Designing a minibinder against a mycobacterial nuclear transport factor 2 family protein

The surface this binder covers is made of an exposed strand, the loop leading into it, and the end of a neighbouring helix. The target is a nuclear transport factor 2 family protein from Mycobacteriaceae, possibly just one domain of it, and the binder is a 68-residue miniprotein. All structures and binding outcomes here come from computation, and none is measured.

Target sequence: MSAEVNRALTLRFFDHWFSGRIDDALALVAEDFTFTVPGDPARFPLAGTYDRTGWTDMLARVGAVMPEGVSADILACVADDEQAVVVAHTFGTSRTGRRYDNDLCYVVRIADGRLASCREYLETIHANDVLAEGV

Starting binder: MRRYSVEIEADDDLGQVRASVTDEETGRIVASVFGIQYDPDDPESAARAVAKAEKKAAAHIEKLRENA

Here is the predicted structure of the unmutated complex.
Amino acid sequence: MSAEVNRALTLRFFDHWFSGRIDDALALVAEDFTFTVPGDPARFPLAGTYDRTGWTDMLARVGAVMPEGVSADILACVADDEQAVVVAHTFGTSRTGRRYDNDLCYVVRIADGRLASCREYLETIHANDVLAEGV
Amino acid sequence: MRRYSVEIEADDDLGQVRASVTDEETGRIVASVFGIQYDPDDPESAARAVAKAEKKAAAHIEKLRENA
């Protein structure tokens, strides 16, 4: 696929996801799609590789911590004929009144006109303190 | 001054409100708010969640204008 096509597909995925339209986002991914949060799960429990169901379960867990909602900005998207990178900013206030404010870099691989994988790089100490507490 | 439009939707099946901010010149969503929870059986809860989404979207637009 061309870089322009891959960039547009990736932006459609993130537009759906960050607008809370998760079923629409999932329509753009492969059946064997994986979502990876790098890290040591013993220290950062959100870390891991998730299939489609696992990813939606993780999003629901985060949503329960953030019942006042999450604001999201897409700051940049660049792509080539195999991958795209999205730079994003997310923020909000948790159920316990903690401020969440994180910068993220997503690396997306595209194959056969669908997102094959997404890797989420973020500041993990802050994410752990606010989103993964108690583990 | 850059013009933005806001779309706000309440989803009774999920009990959540979401919002998106679109840059009218490019047609791109440039900011989003999602996952504001409410009780679908309580109309005042829904109204409060929509008001929250409106406030958050307006704050987002202000931030975008400061950075433009």

In the starting model, the binder's third strand runs alongside the target, with Ser32, Phe34 and Gln37 making backbone hydrogen bonds to target Ala72, Val70 and Pro67. Binder Arg18, Arg28 and Ile29 face the target's helix and the turn after it, while Lys52 and His60 reach across from the binder's own helix. Each variant is built on and compared with the best design so far, which I call the template.

Introducing glutamine in place of Phe34 is predicted to lower binding sharply. In the template, this ring on the binder's third strand lies against target Phe18, Gly20 and Val70. With glutamine, the binder has no reliable placement on the target. The likely reason is that a flexible, polar amide is poor cover for such a hydrophobic patch.

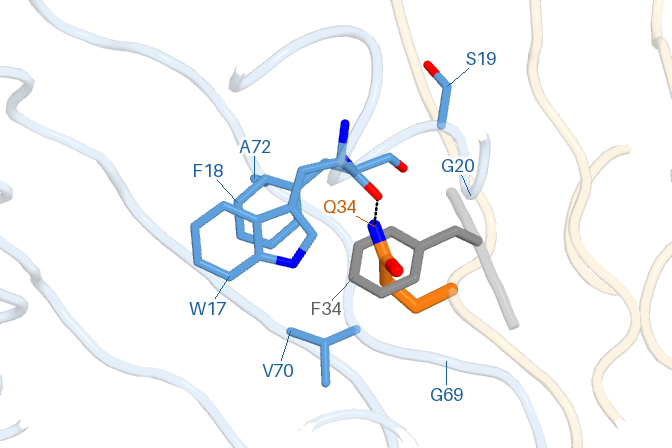
Glutamine in place of binder Phe34 near target Phe18, Gly20 and Val70, with the old side chain gray, the new one orange and target residues blue. In every panel, a dashed line is a polar contact in that particular model; only those that persist from model to model count as bonds in the text.

The binder bearing valine in place of Gln37 is predicted to underperform the template by a wide margin. Gln37, at the far end of the same strand, rests against target Pro67 and shares a backbone hydrogen bond with it. Valine could in principle keep that bond, but its short, branched side chain may fit badly here. The variant's docking is too uncertain to check.

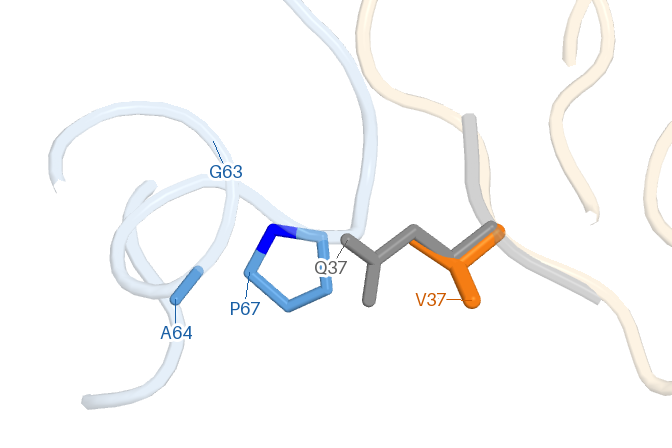
Valine in place of binder Gln37, laid onto the template's pose, with target Gly63, Ala64 and Pro67.

Owing to valine in place of Ser32, the modelled complex weakens greatly. Besides pairing with the target's strand, Ser32 sits against target Phe18 and hydrogen bonds to target Ser19. The variant has no dependable binding pose. Valine removes the hydroxyl and adds bulk where the two chains come close, and either could be costly.

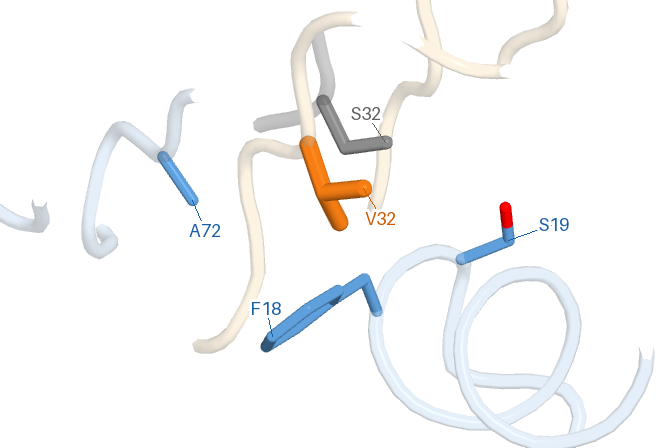
Valine in place of binder Ser32, beside target Phe18, Ser19 and Ala72.

Introducing histidine in place of Ser32, valine in place of Phe34 and isoleucine in place of His60 is expected to lower binding severely. In the template, His60 lies against target Ser71, Asp73 and Phe91 and hydrogen bonds to Asp73, which an isoleucine side chain cannot do. Meanwhile position 32 grows and position 34 loses its ring. No clear complex emerges, and the blame cannot be divided among the substitutions.

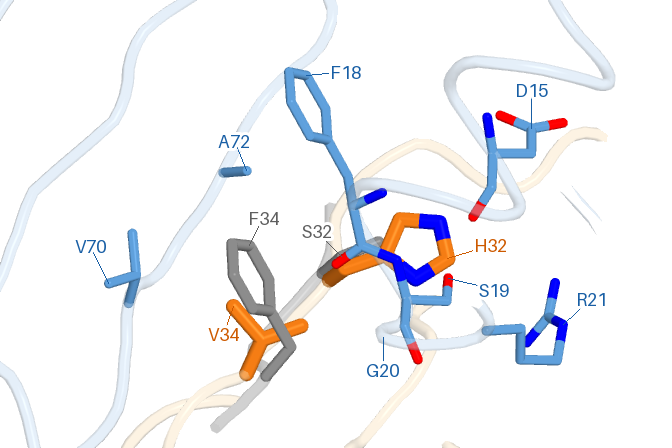
Histidine in place of binder Ser32 and valine in place of Phe34, laid onto the template's pose, near target Phe18, Ser19, Val70 and Ala72.

The binder bearing arginine in place of Ile29, glutamine in place of Phe34 and glutamine in place of Lys63 falls far below the template in the prediction. Ile29 is a loop residue that leans on target Asp15, and Lys63 on the binder's helix only grazes target His89. This variant also lacks a trustworthy pose. Glutamine at 34 does that much damage alone, so we learn little about the other substitutions.

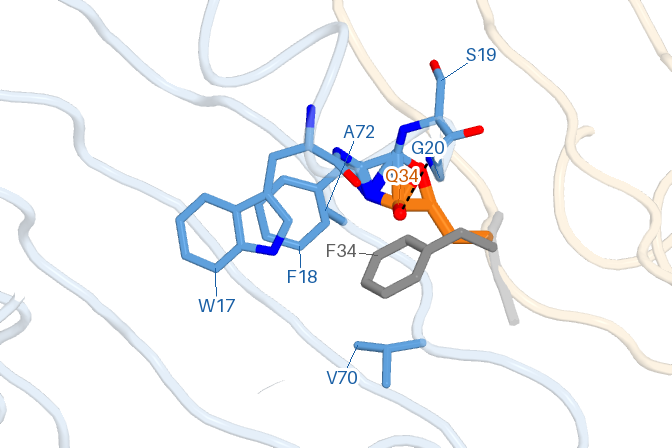
Glutamine in place of binder Phe34, with target Trp17, Phe18, Gly20 and Val70.

With leucine in place of Ala31, arginine in place of Lys52 and tyrosine in place of Lys56, the computed complex becomes much weaker. In the template, Ala31 is at the fringe of target Ala72 and Asp73, Lys52 forms a salt bridge with target Glu68, and Lys56 just reaches that same glutamate. Arginine keeps the positive charge, so crowding by leucine or tyrosine is a reasonable suspicion, but there is no settled pose to confirm it.

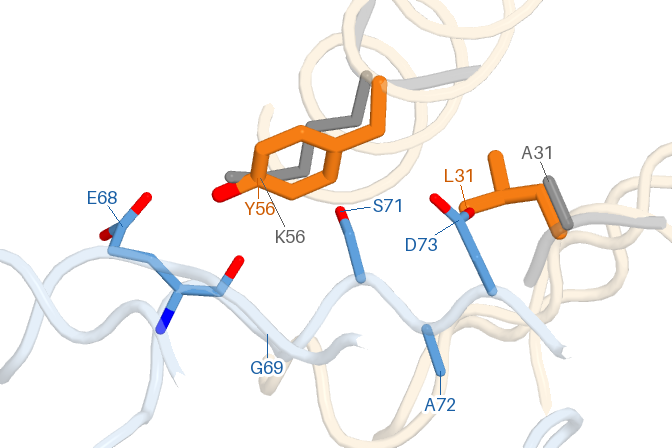
Leucine in place of binder Ala31 and tyrosine in place of Lys56, laid onto the template's pose, along target Glu68, Ser71, Ala72 and Asp73.

Introducing alanine in place of Val17, leucine in place of Ala19 and arginine in place of His60 is predicted to reduce binding drastically. Val17 and Ala19, on the binder's second strand, have no consistent contact with the target, so resizing them may disturb the binder's own fold. Arginine also changes the shape of the side chain facing target Asp73 and Phe91. The binder's position becomes uncertain, and the cause remains open.

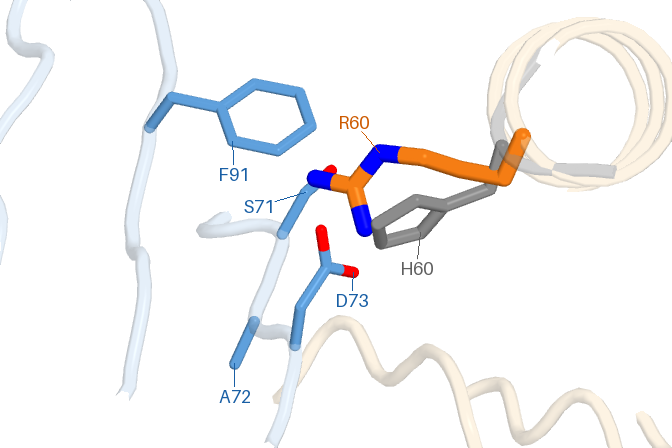
Arginine in place of binder His60, laid onto the template's pose, facing target Ser71, Asp73 and Phe91.

The binder bearing asparagine in place of Arg28 is computed to underperform the template badly. From its loop, Arg28 lies along target Leu11 and forms a salt bridge with target Asp15. Asparagine has neither the reach nor the charge for that job, which plausibly explains why the variant finds no convincing way to dock.

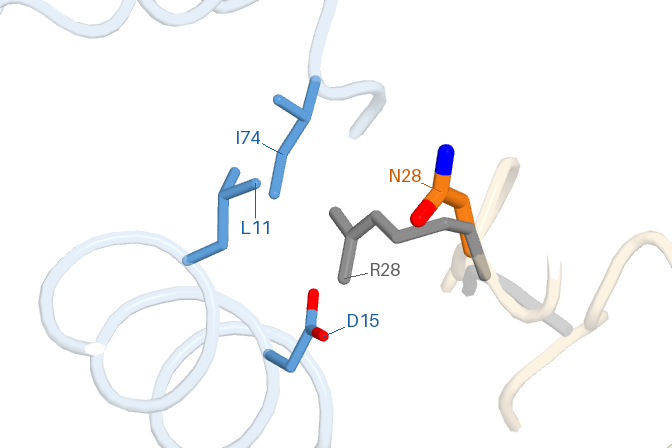
Asparagine in place of binder Arg28, near target Leu11, Asp15 and Ile74.

Owing to asparagine in place of Arg18, the modelled complex strengthens. On the binder's second strand, Arg18 lies over target Ser19, Gly20 and Arg21, whereas asparagine touches only the serine and glycine. Binder Ser32 also loses its hydrogen bond to target Ser19, and Phe34 its contact with target Gly20. Those losses do not explain a gain, but removing a positive charge from beside target Arg21 might. This variant becomes the template.

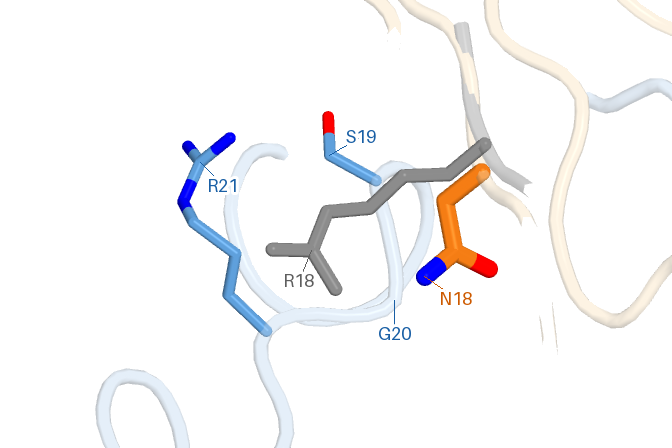
Asparagine in place of binder Arg18, over target Ser19, Gly20 and Arg21.

Introducing methionine in place of Ser32 is predicted to lower binding substantially. Methionine keeps the contact with target Phe18 and the backbone bond to Ala72, and even extends to target Ile74. The extra hydrophobic contact evidently does not pay for the change. As with valine, my inference is that this spot suits something small and polar.

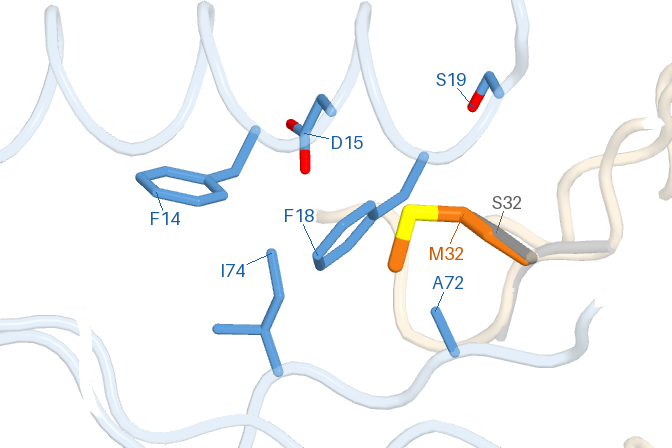
Methionine in place of binder Ser32, among target Phe18, Ser19, Ala72 and Ile74.

The binder bearing valine in place of Ile36 is expected to perform much like the template. Both side chains rest against target Glu68 from the third strand, so isoleucine's extra carbon seems dispensable. Binder Lys56 gains contact with Glu68 and His60 regains a hydrogen bond to target Asp73, without any clear benefit. The template keeps isoleucine.

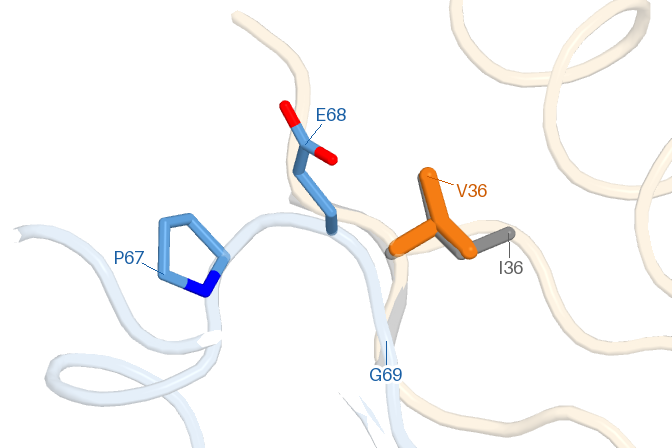
Valine in place of binder Ile36, next to target Pro67, Glu68 and Gly69.

With threonine in place of Val33, the computed complex grows stronger. In the current template, this third-strand valine only brushes target Phe18, Val70 and Ser71. Threonine sits against target Gly69 and Ser71 and hydrogen bonds to Ser71, although binder Ser32 loses its packing against Phe18. Threonine has nearly the shape of valine, so the gain probably comes from offering a hydroxyl to a polar neighbour. It joins Asn18 in the template.

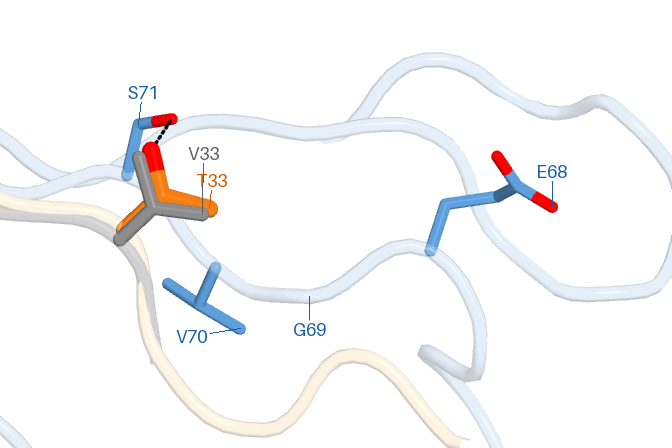
Threonine in place of binder Val33, alongside target Gly69, Val70 and Ser71.

Introducing threonine in place of Ser32 is predicted to lower binding. Ser32 now hydrogen bonds to the backbone of target Phe18, and threonine keeps both that bond and the pairing with Ala72 while pressing against target Phe18 and Ser19. However, binder Thr33 loses its packing on target Ser71, and Phe34 shifts from target Phe18 and Val70 to Trp17, Gly20 and Ile22. Even one added methyl group seems enough to unseat the neighbours.

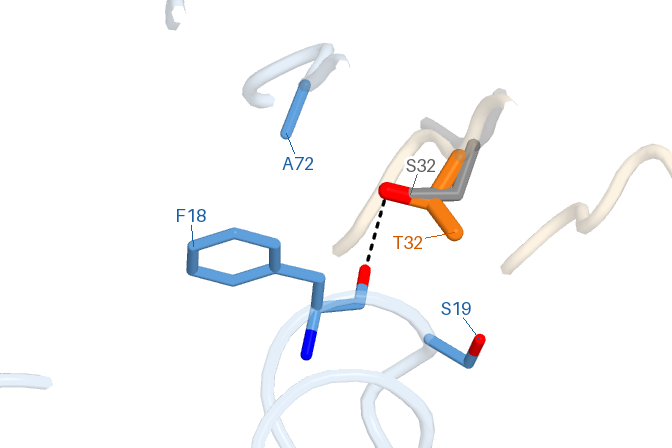
Threonine in place of binder Ser32, with target Phe18, Ser19 and Ala72.

The binder bearing glutamate in place of Lys52 trails the template by a long way in the prediction. The substitution exchanges a salt bridge to target Glu68 for a pair of facing negative charges. Repulsion is the natural explanation, though the variant yields no pose firm enough to show it.

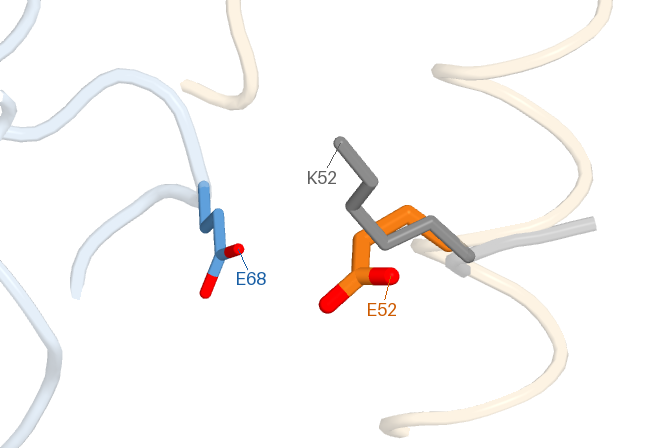
Glutamate in place of binder Lys52, opposite target Glu68.

With arginine in place of Lys52, the modelled complex holds about as well as before. Arginine lies against target Glu68 but does not form lysine's salt bridge. That suggests the bridge itself is optional, and that glutamate's problem is more likely its negative charge. Lysine stays in the template.

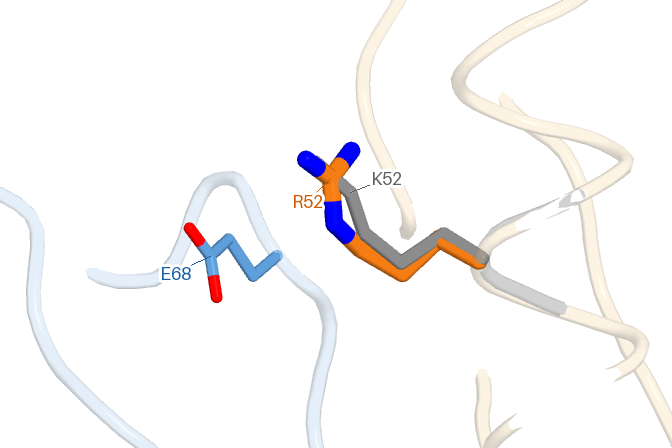
Arginine in place of binder Lys52, beside target Glu68.

Introducing histidine in place of Asn18, alanine in place of Ser20 and valine in place of Thr33 is expected to cut binding heavily. Histidine touches target Ser19 and Gly20 but lacks the hydrogen bond that asparagine makes to the Ser19 backbone in this template. Binder position 20 hardly meets the target with either residue. Valine gives up the hydrogen bond to target Ser71, undoing an earlier gain, so it probably contributes, though its share is unknown.

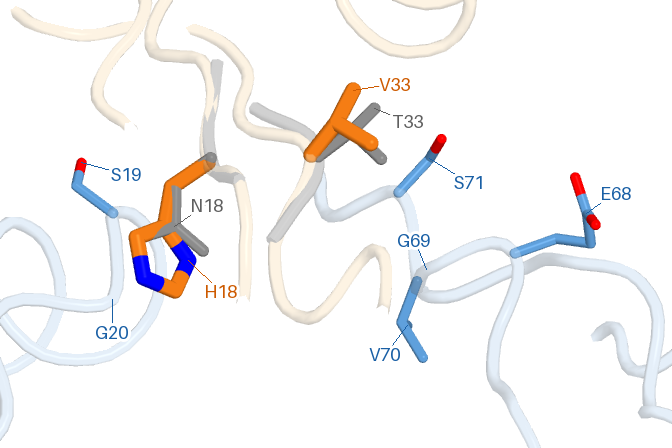
Histidine in place of binder Asn18 and valine in place of Thr33, with target Ser19, Gly20, Gly69 and Ser71.

The binder bearing aspartate in place of Glu9, valine in place of Ser32 and tryptophan in place of Gln37 is predicted to do far worse than the template. Glu9, on the first strand, makes only glancing contact with target Arg21. Valine removes the hydroxyl that bonds to the backbone of target Phe18, and tryptophan brings a large ring toward target Pro67. No credible pose results. Since valine at 32 is very costly on its own, the other substitutions cannot be judged here.

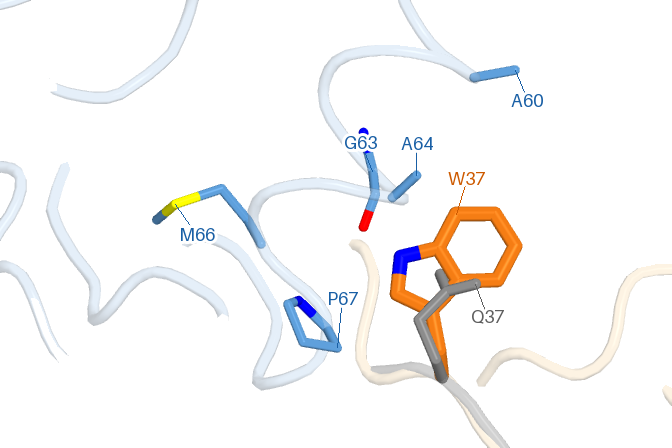
Tryptophan in place of binder Gln37, laid onto the template's pose, near target Gly63, Met66 and Pro67.

Owing to aspartate in place of Glu9, lysine in place of Leu14 and leucine in place of Lys52, the computed complex strengthens. Asp9 has no lasting contact with the target, while Lys14, in a loop that previously stayed clear, just reaches target Ile22 and Asp23. Leu52 rests against target Glu68 without a salt bridge. Leucine may cover the glutamate's carbon chain, and lysine may benefit from the nearby aspartate, but no substitution here is tested alone. All three enter the template.

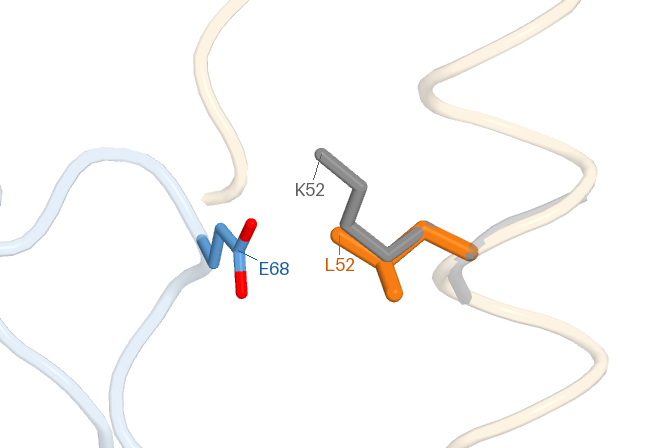
Leucine in place of binder Lys52, next to target Glu68.

Introducing arginine in place of Asn18, valine in place of Ser32 and proline in place of Gln37 is predicted to lower binding steeply. Arginine restores the positive charge near target Arg21, and valine again removes the Ser32 hydroxyl. Proline has no backbone amide hydrogen and restricts the chain, which could upset the pairing with target Pro67. Any of these might account for the lack of a well-defined complex, and the template is unchanged.

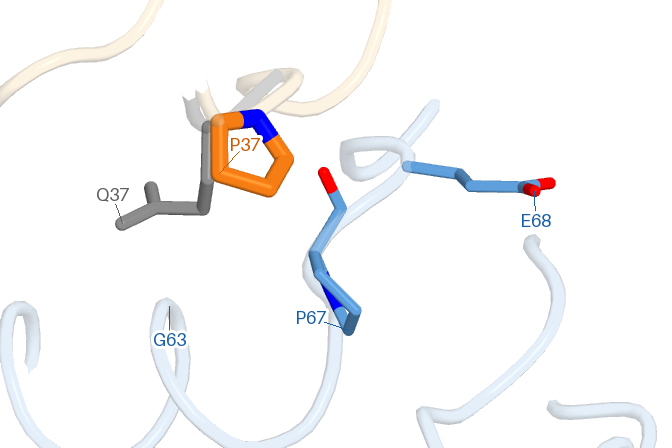
Proline in place of binder Gln37, laid onto the template's pose, with target Gly63, Pro67 and Glu68.

The best design overall therefore carries Asp9, Lys14, Asn18, Thr33 and Leu52. It is predicted to bind far better than the starting binder, and its interface is modelled with confidence.

Final binder: MRRYSVEIDADDDKGQVNASVTDEETGRIVASTFGIQYDPDDPESAARAVALAEKKAAAHIEKLRENA

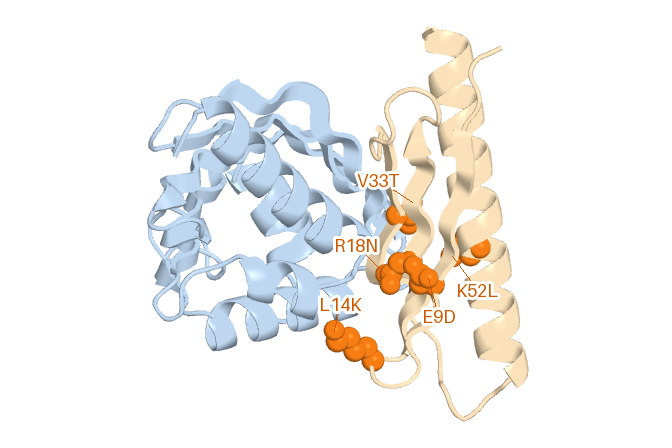
The whole final complex, with the target pale blue, the binder pale orange and the side chains that differ from the start as orange spheres.

What the predictions favor against this target is a binder strand that pairs with the backbone of target Ala72, Val70 and Pro67 and carries well-matched side chains. On that strand they favor a small serine at 32 to bond to the backbone of target Phe18, threonine at 33 to bond to target Ser71, phenylalanine at 34 to cover target Phe18 and Val70, and glutamine at 37 against target Pro67. Isoleucine and valine serve equally at 36. Off the strand, they favor arginine at 28 to reach target Leu11 and Asp15, and neutral asparagine at 18 beside target Ser19. Position 52, facing target Glu68, accepts lysine or arginine, and also leucine in the company of Asp9 and Lys14.

The predictions argue against anything tried that is larger than serine at 32, glutamine at 34, valine at 37, asparagine at 28, a return to arginine at 18, and a negative charge at 52. They also give no reason to add contacts for their own sake, since methionine at 32 touches more of the target and fares worse, while asparagine at 18 touches less and fares better.